# Nanobody variants against an LppX_LprAFG lipoprotein

The target is an LppX_LprAFG lipoprotein from Micromonosporaceae. Its site is a largely hydrophobic surface of strands and helices, bordered by loops and several arginines.

Target sequence: MAGCTDPSTGGPSTSTTPTKTPTAELADAASRLKNDTFKMTMTIKIDTTDARLDGAMDPTQKIGAFTATTQRNGGTSTIEWRILDTVVYLKSSTPSLASNKDKPWRRVSPAEAGSLAEGFDGAKMANPLTQAVSVQRTSARHFTGTFSTAAVATALSLPTPSTSSGATTAPTVAFTADLDDQGRLTRYHLDVPRTKGGTYPLDLAYSDFGTPVTVQAPPAEQIAGTR

Starting nanobody: EVQLVESGGGLVQPGGSLRLSCAASGFTFSSYAMSWVRQAPGKGLEWIGRIYSVGLTDYNPSLKSLVTISRDNSKNTLYLQMNSLRAEDTATYYCAKHEYPPPFPIMDGEMDYWGQGTTVTVSS

All structures and outcomes here are computed, and none is backed by experiment. Residues are numbered sequentially along each chain, without an antibody scheme.

## Round 1: G109Y

G109Y leaves the nanobody an equally good predicted binder. In CDR3, the glycine only grazes target R72, whereas tyrosine lies against target I46. Binder V54 and P105 lose contact with target W81 and F120, respectively, which may offset the addition. Glycine stays.

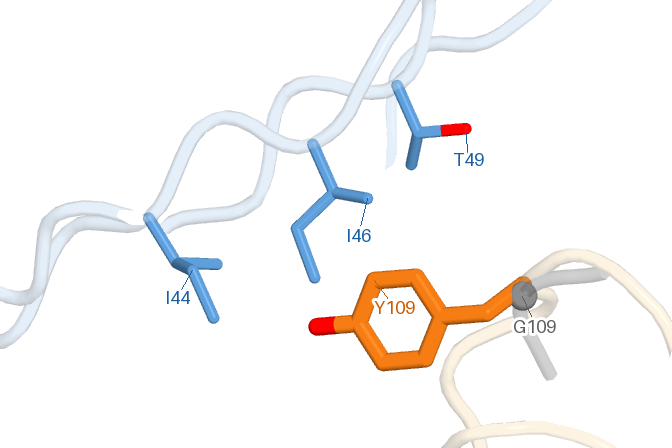
G109Y near target I44, I46 and T49, with the old residue gray, the new one orange and the target's residues blue. Each close-up shows one of several predicted models, with close polar atoms joined by dashes; the text counts only contacts that most of the models share.

## Round 2: Y32E

For Y32E, predicted binding is on a par with the best design so far. The CDR1 tyrosine rests on target loop residue P159, which glutamate hardly reaches. That ring contact seems dispensable here, but the mutation is not kept.

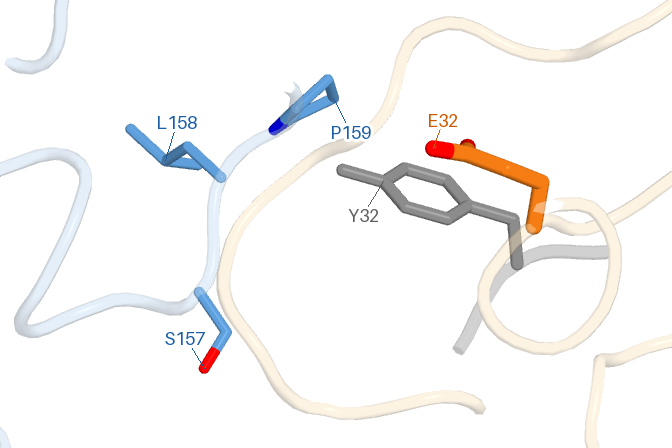
Y32E beside target S157, L158 and P159.

## Round 3: V54D

The V54D mutant is expected to bind less tightly than the best design so far, and is dropped. This CDR2 valine nestles among target W81, L90 and L116. The variant cannot be placed reliably, but burying a charge among those hydrophobic residues is a likely cost.

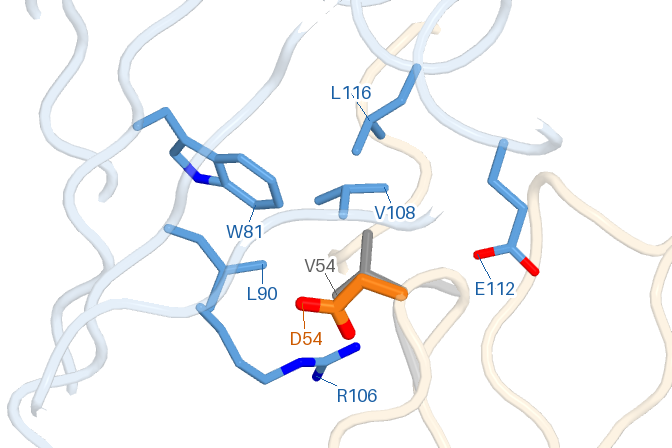
V54D laid onto the earlier design's pose, among target W81, L90, R106 and L116.

## Round 4: L56K

Relative to the best design so far, L56K makes the modelled interaction neither stronger nor weaker. In CDR2, leucine touches target L90 and R106, while lysine reaches target T94 and L97, apparently an even trade. Leucine remains.

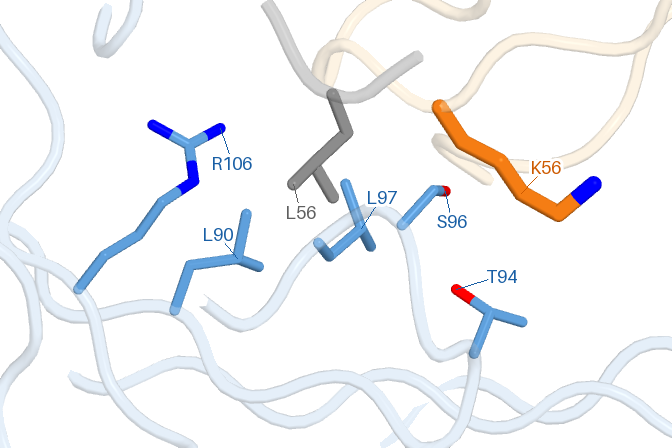
L56K with target L90, T94, L97 and R106.

## Round 5: T57F+D108L

T57F+D108L leaves predicted binding about the same, and is set aside. Either residue at CDR2 position 57 only skims target S96 and L97. In CDR3, leucine gives up the salt bridge to target R72, but binder R50 also stops crowding that arginine, so reduced repulsion may compensate.

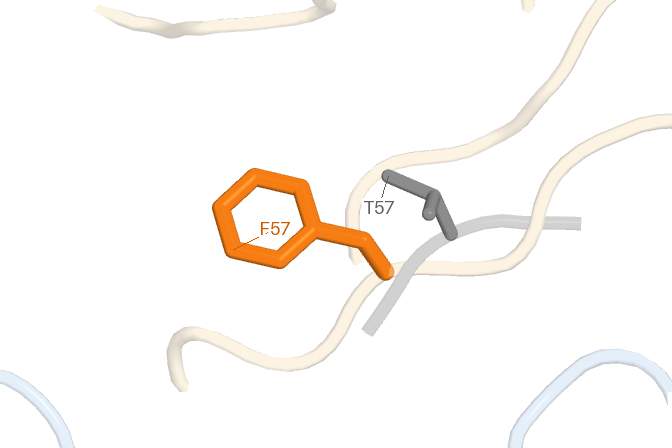
T57F, with no target residue close enough to be drawn.

## Round 6: Y100D+I106F

For Y100D+I106F in CDR3, the computed result is parity with the best design so far. Position 100 exchanges target I46 for target P159 and a hydrogen bond to the backbone of target T195. Position 106 goes from target T70 and I79 to a wider hydrophobic patch of I79, W81, L90, L116 and F120. The pose shifts and contacts elsewhere lapse, including binder P103 with target M42, perhaps cancelling any benefit. Neither mutation is kept.

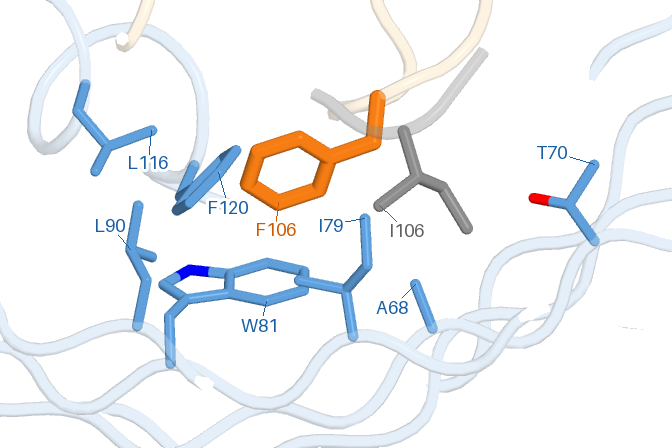
I106F among target I79, W81, L90, L116 and F120.

## Round 7: P101V+I106F

The P101V+I106F mutant is predicted to bind much as the best design so far does. CDR3 position 101 moves from target L158 to I44 and I46, and binder F106 occupies the same patch as before. Again the pose shifts, and binder V54 and P105 both leave target W81. The ring may simply displace other packing, and the pair is not retained.

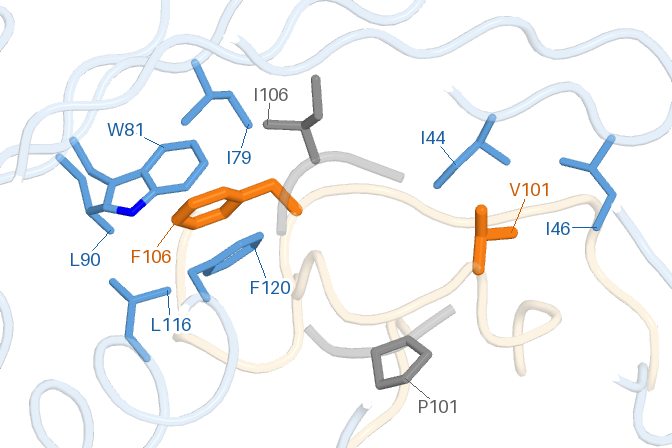
P101V+I106F with target I44, I46, I79, W81 and F120.

## Round 8: G55S

Compared with the best design so far, G55S strengthens the predicted interaction, and it is carried forward. The CDR2 glycine scarcely meets target R106, whereas serine sits against target E112, a plausible partner for its hydroxyl. In CDR3, P103 takes over target F120 from P105, which gains target I79, so part of the effect may be indirect.

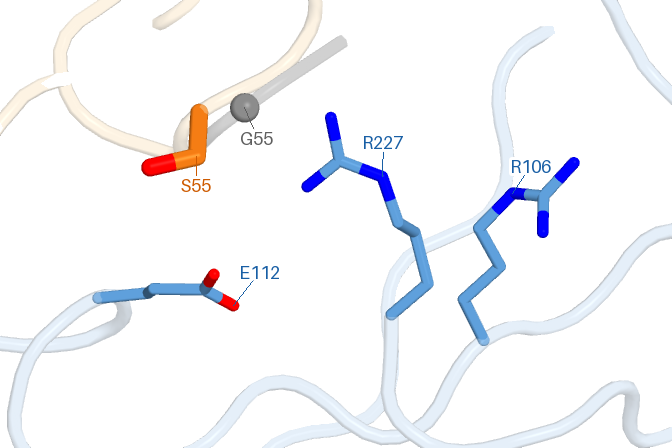
G55S near target R106, E112 and R227.

## Round 9: P103W+D108Y

P103W+D108Y yields an equally good binder in the prediction, and is not adopted. In CDR3, tryptophan keeps proline's contact with target M42 and trades target F120 for M125, L156 and L158. Tyrosine replaces the salt bridge to target R72 with hydrogen bonds and packing. Binder P101 loses target L158, so the added bulk seems mainly to redistribute contacts.

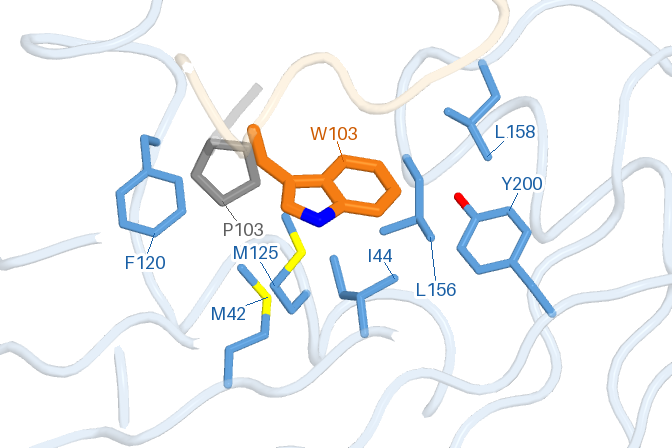
P103W among target M42, F120, M125, L156 and L158.

## Round 10: Y32L+Y113N

For Y32L+Y113N, predicted binding shows a loss against the best design so far. Binder Y32, which now hydrogen-bonds to the backbone of target S157, becomes a leucine resting on target P159. At the end of CDR3, Y113 leans on target T195, while asparagine finds no lasting partner. The pose shifts, and binder Y52 leaves target L97. Either mutation could be responsible, and both tyrosines stay.

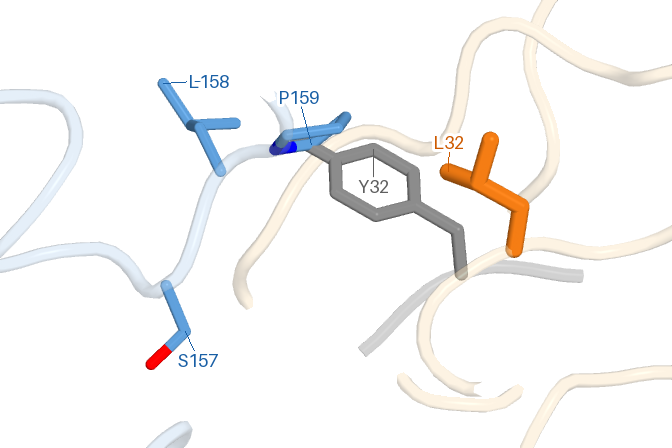
Y32L beside target S157, L158 and P159.

## Round 11: T28P+P105D

The T28P+P105D mutant is expected to bind more tightly than the best design so far, and both mutations are carried forward. In CDR1, threonine only brushes target S157, whereas proline fits against S157 and L158. Binder G26 gains a backbone-to-backbone hydrogen bond with target T160, perhaps because proline steadies CDR1.

In CDR3, aspartate gives up proline's contacts with target I79, W81 and L116 and forms no stable replacement. This round alone cannot apportion the gain.

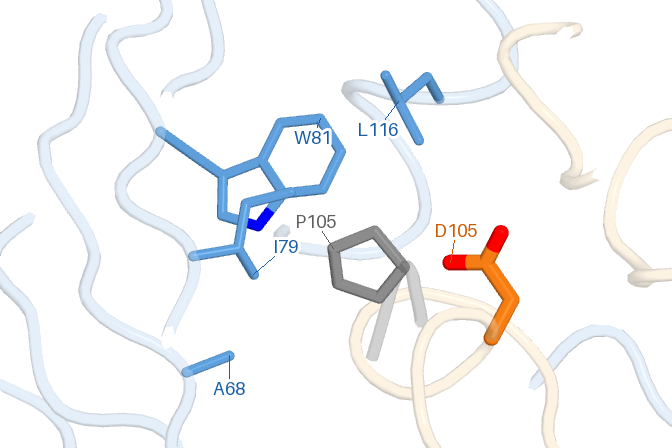
P105D with target A68, I79, W81 and L116.

## Round 12: Y100L

Relative to the best design so far, Y100L makes the modelled interaction stronger, and it is kept. The CDR3 tyrosine presses on target I46, but leucine only grazes target I44, I46 and T49, so its own contacts do not explain the gain. Elsewhere, binder E1 gains target S162 and binder M107 gains target I79, while binder D108 loses a backbone hydrogen bond to target R72. The smaller side chain may let the loop settle differently.

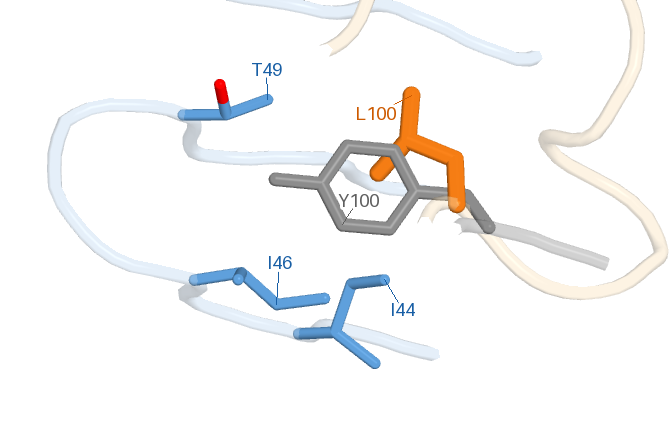
Y100L near target I44, I46 and T49.

## Round 13: F104L+I106Y

F104L+I106Y leaves the nanobody a weaker predicted binder, and is dropped. In CDR3, F104 spans target strand residues M42, I44, A51, R52, L53 and A68, of which leucine retains only M42 and I44. Tyrosine at 106 keeps target I79 and W81 and adds L116, but brings a hydroxyl into hydrophobic surroundings. Losing the broad ring contact is a plausible cause, though neither mutation is tested alone.

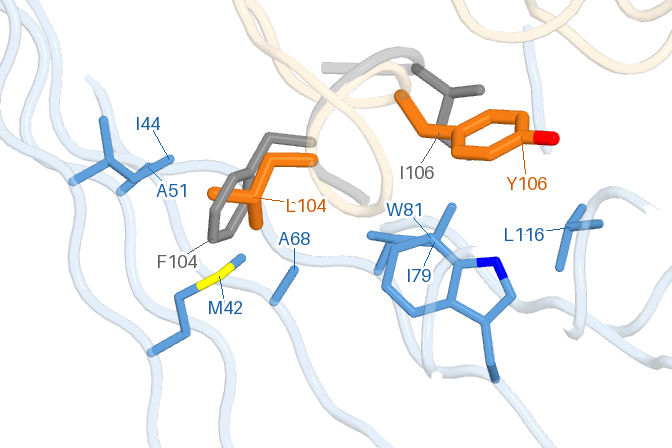
F104L+I106Y among target M42, I44, A68, I79, W81 and L116.

## Round 14: P28T

For P28T, computed binding falls below that of the best design so far, so proline stays. Restoring threonine reduces CDR1's packing against target S157 and L158 to a glancing touch on S157, and binder G26 loses a backbone hydrogen bond to target T160. This isolates a contribution from binder P28, while that of D105 remains unknown.

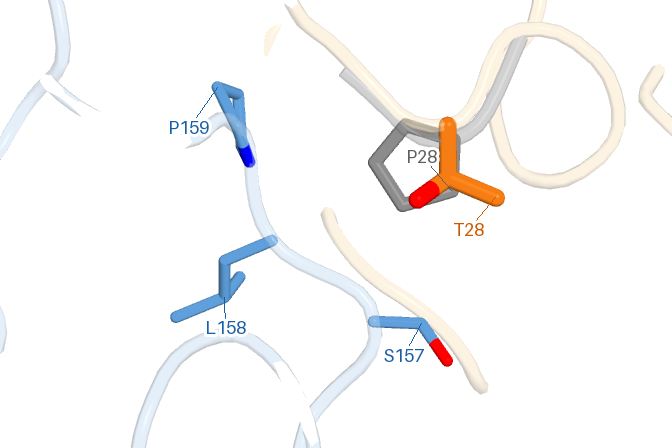
P28T beside target S157, L158 and P159.

## T28P+G55S+Y100L+P105D and what the target wants

The best design overall carries T28P+G55S+Y100L+P105D. Its predicted binding ranks far above the start, and its interface is modelled with confidence.

Final sequence: EVQLVESGGGLVQPGGSLRLSCAASGFPFSSYAMSWVRQAPGKGLEWIGRIYSVSLTDYNPSLKSLVTISRDNSKNTLYLQMNSLRAEDTATYYCAKHELPPPFDIMDGEMDYWGQGTTVTVSS

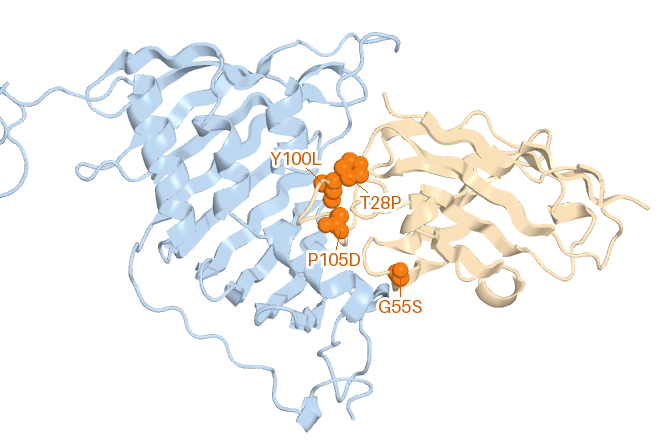
The whole final complex, with the target pale blue, the binder pale orange and side chains that differ from the start as orange spheres.

The predictions favor a hydrophobic CDR3 laid across the target's strands: P103 and an aromatic F104 over target M42 and L53, with I106 and M107 around target I79. In CDR2, they favor a nonpolar V54 against target L116 and a small polar S55, which hydrogen-bonds to target E112. In CDR1, they favor a rigid P28 beside the target's S157–T160 loop, where binder G26 and Y32 make hydrogen bonds.

The best design also pairs binder E99 with target R194, and binder D108 and E110 with target R72, although D108 can be replaced in double mutants without a net predicted loss.

The predictions argue against aspartate at binder position 54, threonine at 28, and the pairs Y32L+Y113N and F104L+I106Y. New aromatic rings at binder positions 57, 103, 106, 108 and 109 bring no predicted gain in the variants tried, so added bulk and extra contacts are poor guides on their own.